Editing a minibinder against a DUF4261 domain-containing protein

The target is a DUF4261 domain-containing protein from Oscillospiraceae.

Target sequence: MHRNDEMSDRLSWEQHGYYIHLELVKESPNIVNYHTHGLLHSRGNPDFKITDPIDPFMAVSIFRELVELIDQGVGINPGMQIKDILTGLIIEISETNESDMLKITLSKSQLG

Starting binder: MFEIIILKLLLLRFKNKFKKLNFFFFYRRSSDDDDDHTTIILILIDDDDDKPYELIKITIRTRRR

Co-folded model of the target and the binder:
Amino acid sequence: MHRNDEMSDRLSWEQHGYYIHLELVKESPNIVNYHTHGLLHSRGNPDFKITDPIDPFMAVSIFRELVELIDQGVGINPGMQIKDILTGLIIEISETNESDMLKITLSKSQLG
Amino acid sequence: MFEIIILKLLLLRFKNKFKKLNFFFFYRRSSDDDDDHTTIILILIDDDDDKPYELIKITIRTRRR
């Protein structure tokens, strides 16, 4: 009954439906392009891009949290601010010149 | 070198935070005149049920001569 083990594994990755691409430049550590690929097809949400030179692990964590929100039914749209993903930081969503890509920027939470 | 350091740091972060992950990676270096880059495919799988955790492609480029 295990004839379909390989097919079962393939369906699980199809259900995951996206991957994260971390683009770095060796001699220019402030030049980064972290982005997702596959969210439009798998979830109907534009993919995300971060160009702030943050820790690559932090970028992966942000992408995963955003995908969790999408999977909970929260659409991610330009103009949104998301405060619950990282303590003390606001995640701001904006348009890019690419129609299927949203830009993520980080700013400090300033609530005095 | 630089590429392996980034990979090791990323893997250490995942291992410290998520102790139940299996890691698989593929490493490929491409070197032409002005297009020197390294690609790493990192596949993270939940050790308990073999479900996908994350797939990460890392591209590291050198543009300087």

All structures and binding effects here are model predictions, and none is an experimental finding.

What does Y53F do to the starting binder? The modelled interaction gets stronger, and this variant becomes the parent sequence. Position 53, in the binder's third strand, lies against target R64. Phenylalanine gives up tyrosine's side-chain hydrogen bond to that arginine but keeps the packing and the backbone hydrogen bond. This suggests that the ring is the useful part and the hydroxyl is dispensable.

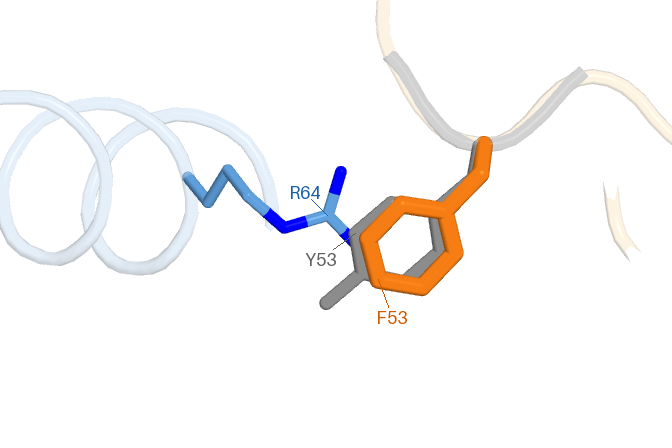
Y53F beside target R64, with the old side chain in gray, the new one in orange and the target in blue. The close-ups each come from a single predicted structure, whose polar contacts are dashed; some don't hold up in repeat predictions, and the text doesn't count them.

What if the same position becomes methionine, in F53M? The edit is predicted to be strongly deleterious, so F53 stays. Methionine leaves target R64 for S12, while the neighboring binder P52 loses its hold on target S12 and W13. A flexible chain probably cannot replace a flat ring against the arginine.

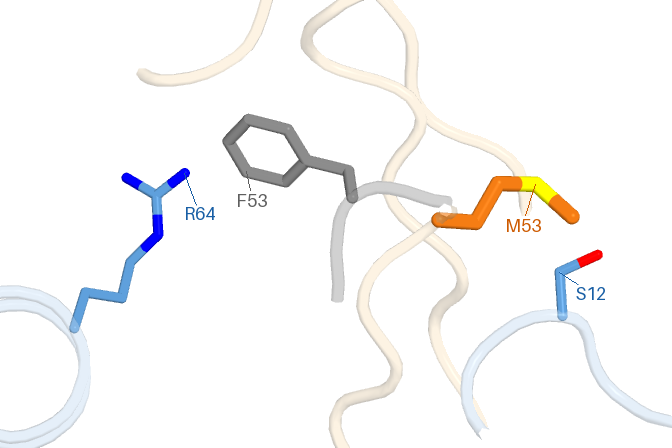
F53M with target S12 and R64.

How does K17H, in the binder's helix, fare? It is predicted to be neutral and is not kept. Histidine rests against target F57 just as lysine does, so this contact does not appear to need a full positive charge.

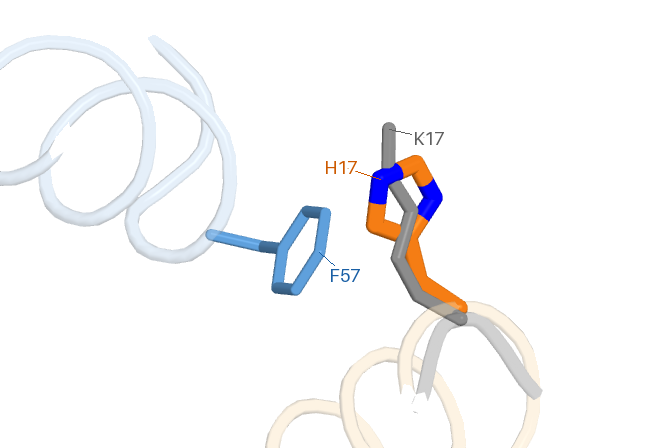
K17H with target F57.

What follows from I56V, in the third strand? The modelled interaction gets much weaker, and the parent sequence keeps I56. Isoleucine reaches target L22 and V60, whereas valine, one carbon smaller, touches I20 and L22 and misses V60. The binder shifts, and its helix residues L10 and R13 lose contact with target F57. Filling this hydrophobic space may help hold both strand and helix in place.

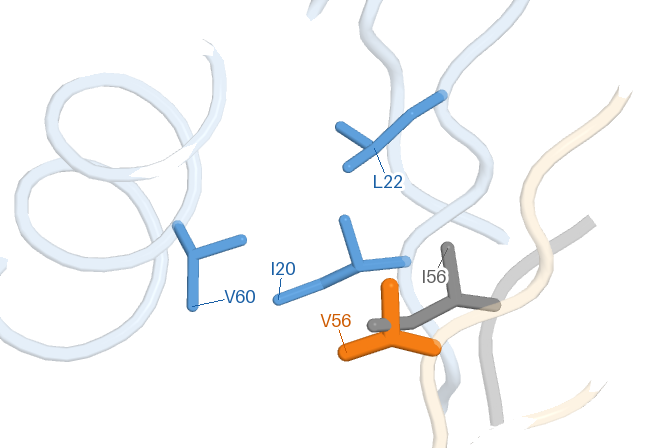
I56V with target I20, L22 and V60.

What is the effect of F2E, near the start of the helix? It is predicted to be strongly deleterious and is dropped. Phenylalanine lies against target K26. Glutamate might be expected to pair with that lysine, yet it hardly reaches it, and farther away binder E54 loses its hydrogen bond to target H16. A broad nonpolar surface seems to serve better here than an opposite charge.

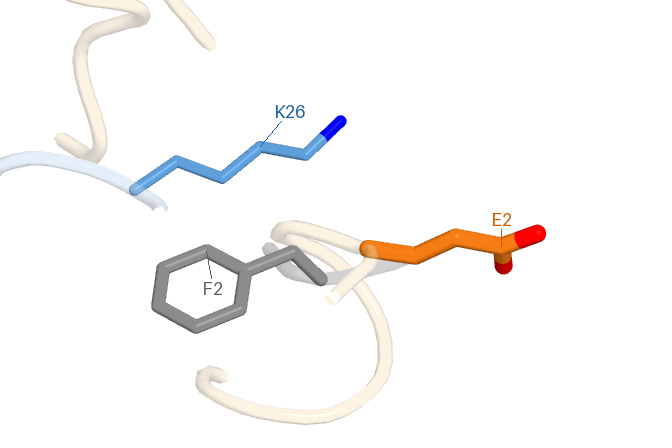
F2E with target K26, the old binder overlaid on the new pose.

How does K17M compare with the parent sequence? The modelled interaction is about the same, and K17 stays. Methionine also contacts target F57. With lysine, histidine and methionine all performing alike, the position looks tolerant.

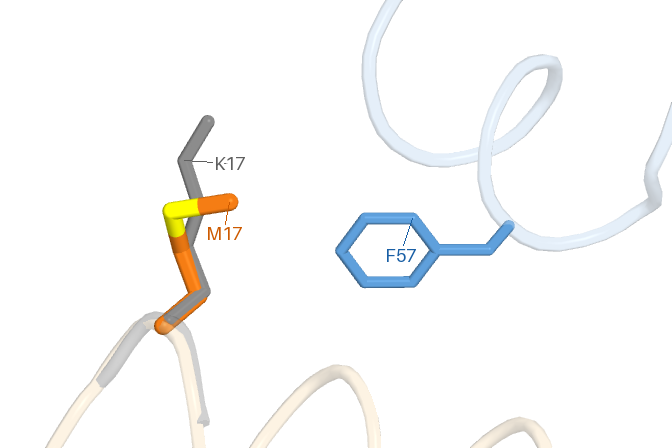
K17M with target F57.

What happens when T38A, P52I and R61Y come together? The combination is predicted to be beneficial, and all three edits enter the parent sequence. In the loop before the third strand, proline touches target L11, S12 and W13. Isoleucine instead covers S12, W13 and H16 and adds a backbone hydrogen bond to S12. At the strand's far end, Y61 keeps arginine's backbone pairing with target L24 and K26, and also packs against and hydrogen-bonds to E23. Position 38, in the second strand, has no lasting target contact either way. The new contacts at 52 and 61 are plausible causes, but no edit can be credited alone.

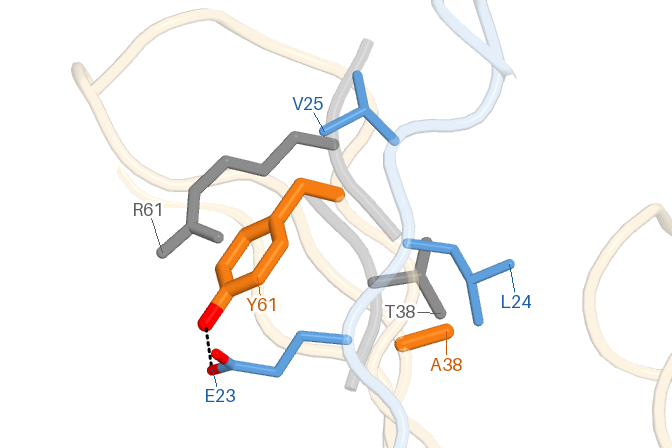
R61Y and T38A, with target E23, L24 and V25.

What comes of combining L10Y, L55I and I56V? The modelled interaction gets weaker, and none is kept. In the helix, L10 sits against target P56 and F57, while the bulkier, more polar tyrosine finds no stable contact. In the strand, I55 trades target W13 for H16, keeping Y19 and the backbone pairing with I20. V56 again misses target V60. Lost hydrophobic packing is a likely cause, though the edits' shares are unclear.

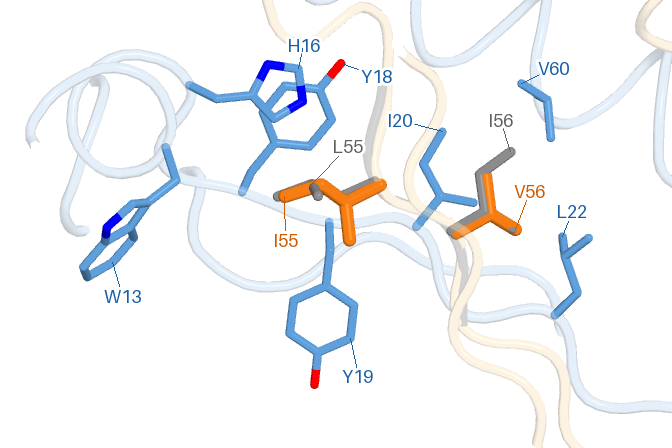
L55I and I56V with target W13, H16, Y18, Y19, I20, L22 and V60.

How about F24M, I43T and I58V? Together they are predicted to be strongly deleterious and are discarded. Binder positions 24 and 43, in the first and second strands, have no steady target contact before or after. V58 actually packs against target L22, which I58 only grazes. The contacts do not explain the loss, although shrinking these hydrophobic side chains might disturb the binder's own fold.

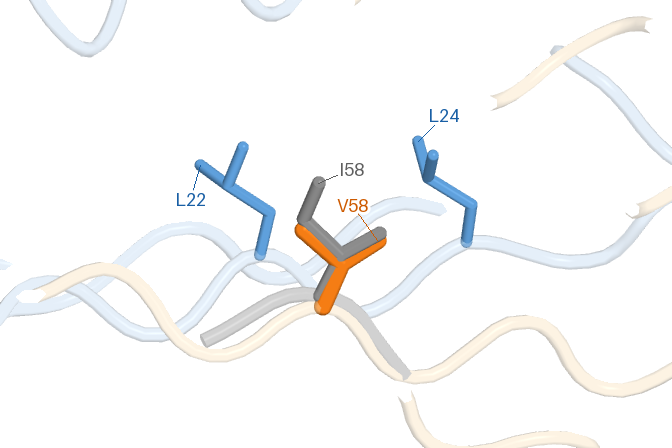
I58V with target L22 and L24.

What does L55I do by itself? It is predicted to be neutral, and the parent sequence retains leucine. Isoleucine keeps the contacts with target W13 and Y19 and the backbone pairing with I20, and adds H16. Either aliphatic shape seems to suit this aromatic patch, which points to L10Y, I56V or both in the earlier combination.

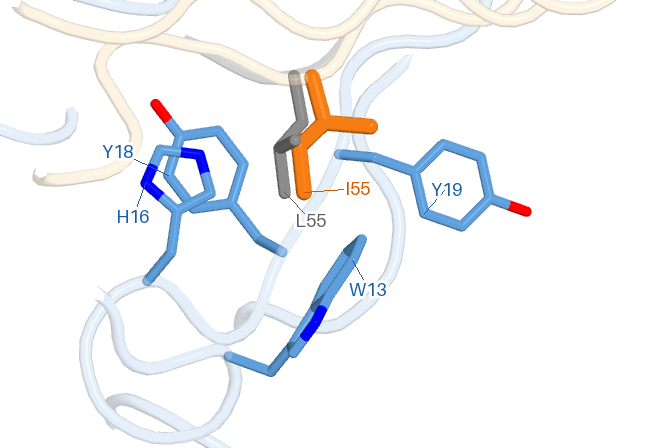
L55I with target W13, H16, Y18 and Y19.

What results from K17M, E54S and I56M? The modelled interaction gets weaker, so the parent sequence stands. E54, in the third strand, hydrogen-bonds to target H16 and Y18, packs against Y18, I20 and R64, and forms a salt bridge with R64. Short, uncharged serine only brushes this site. M17 still meets target F57, and M56 still meets L22 and V60. Since K17M alone is neutral in an earlier parent sequence, E54S is the leading suspect, though I56M may contribute.

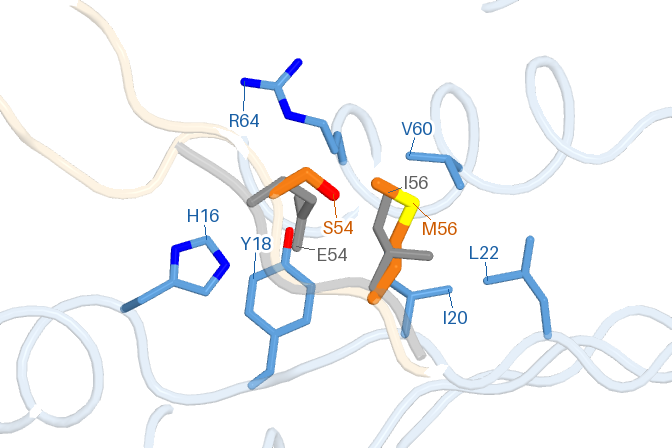
E54S and I56M with target H16, Y18, I20, L22, V60 and R64.

What does R63E, in the binder's tail, change? The modelled interaction is essentially unchanged, and the edit is not adopted. Arginine has no persistent target contact, while glutamate hydrogen-bonds to target S28. Such a bond at the edge of the interface may gain little over bonding to water.

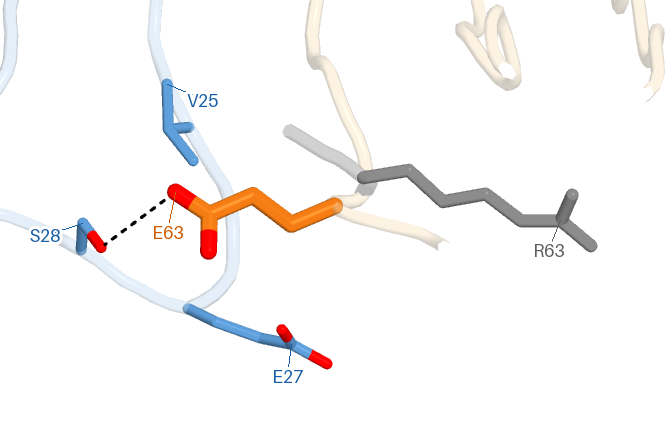
R63E with target V25, E27 and S28.

How does a variant with F2Q, I52F and I56M perform? It is predicted to be strongly deleterious and is set aside. Q2 still lies against target K26. F52 loses S12 and W13, touching H16 and R64 instead, and M56 moves from target L22 and V60 to I20 and P56. The pose shifts, and binder F53 loses its backbone hydrogen bond to target R64. A ring may fit poorly at 52, but these edits cannot be separated.

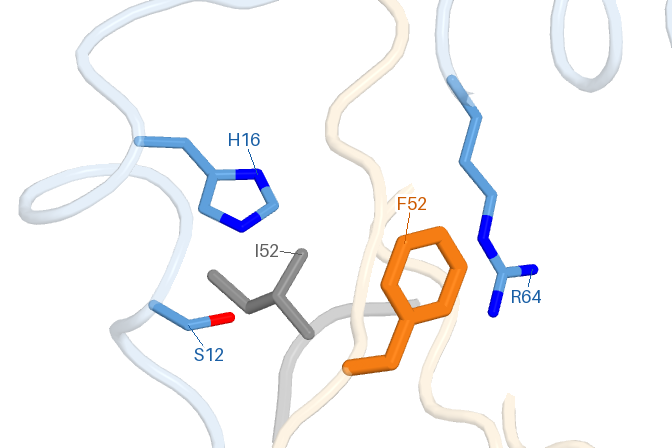
I52F with target S12, H16 and R64, the old binder overlaid on the new pose.

And I52H alone? The modelled interaction gets much weaker, so I52 remains. Histidine keeps none of isoleucine's contacts with target S12, W13 and H16. The binder shifts, its F53 leaves target R64, and its E54 loses the hydrogen bond to H16. An aliphatic side chain at 52 appears to seat this end of the strand better than a polar ring.

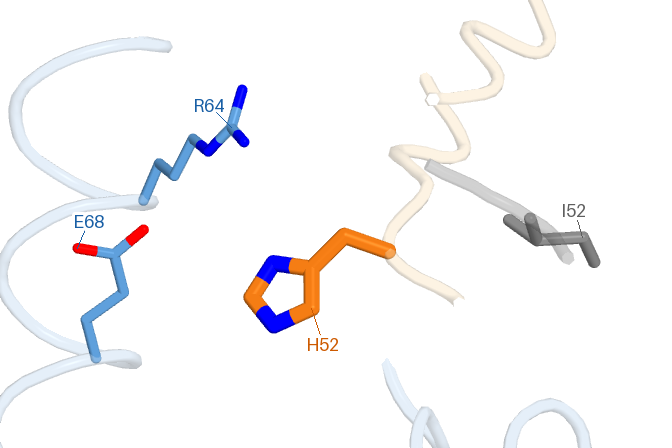
I52H with target R64 and E68, the old binder overlaid on the new pose.

What do F2D, L10I and T59N do together? They are predicted to be deleterious and are not carried forward. D2, like glutamate before it, scarcely contacts target K26, and I10 only skims the P56 and F57 that leucine packs against. In the strand, N59 preserves threonine's hydrogen bond to target H21 and its backbone pairing with L22 and L24, though binder I60 loses its packing on L24. The looser helix contacts are a plausible explanation.

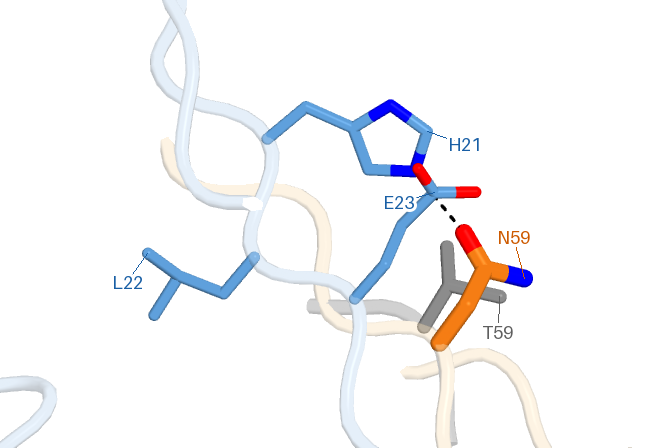
T59N with target H21, L22 and E23.

What is the outcome of I52M, F53W and I58L? The modelled interaction gets much weaker, leaving the parent sequence unchanged. M52 retains only target H16. W53 loses both the packing and the backbone hydrogen bond with target R64, and just grazes H16. L58 settles against target L22, which does not rescue the variant. The losses suggest that shape matters at 52 and 53, beyond simply being hydrophobic or aromatic.

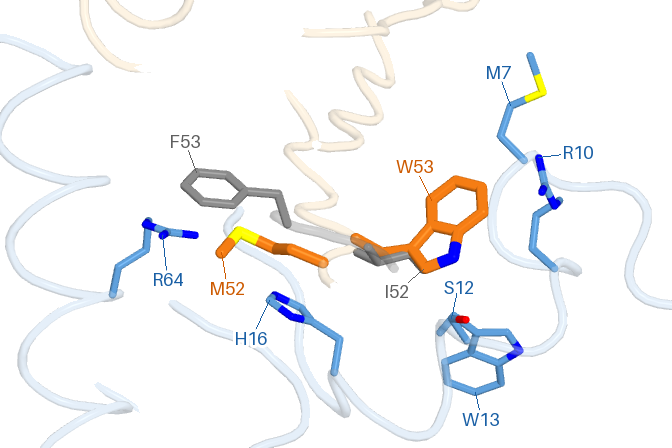
I52M and F53W with target M7, R10, S12, W13, H16 and R64.

The best design overall carries T38A, P52I, Y53F and R61Y. Its modelled interaction is stronger than that of the starting binder, and its interface is predicted with confidence.

Final binder: MFEIIILKLLLLRFKNKFKKLNFFFFYRRSSDDDDDHATIILILIDDDDDKIFELIKITIYTRRR

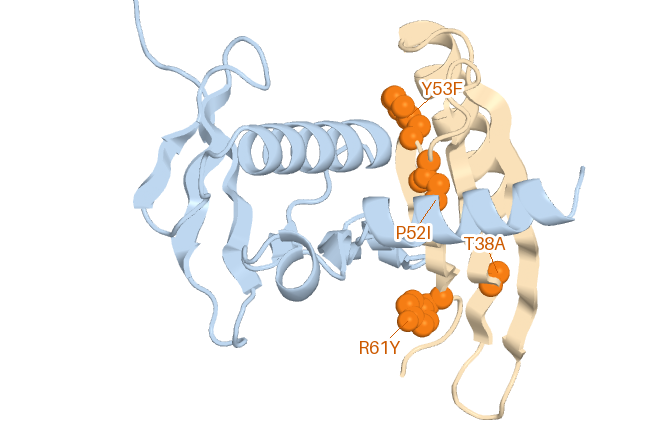
The final complex, with the target in pale blue, the binder in pale orange and the side chains that differ from the start as orange spheres.

What does this target want from a binder? The predictions favor a strand whose positions 55, 57, 59 and 61 pair through the backbone with target I20, L22, L24 and K26. Leading into it, they favor isoleucine at 52 against target S12, W13 and H16, phenylalanine at 53 against R64, and glutamate at 54 to reach H16, Y18 and R64. Leucine or isoleucine suits 55, isoleucine at 56 spans target L22 and V60, and tyrosine at 61 can engage E23. On the binder's helix, the favored design has F2 against target K26, and L10 and F14 on the hydrophobic patch around target F57, with binder R13 forming a salt bridge to target D55.

Binder positions 17 and 63 tolerate the edits tried. The predictions argue against histidine at 52, methionine at 53, valine at 56 and an acidic residue at 2. On the less direct evidence of combined edits, they also discourage replacing binder L10 or E54, enlarging 52 or 53, and trimming hydrophobic residues that may support the binder's fold.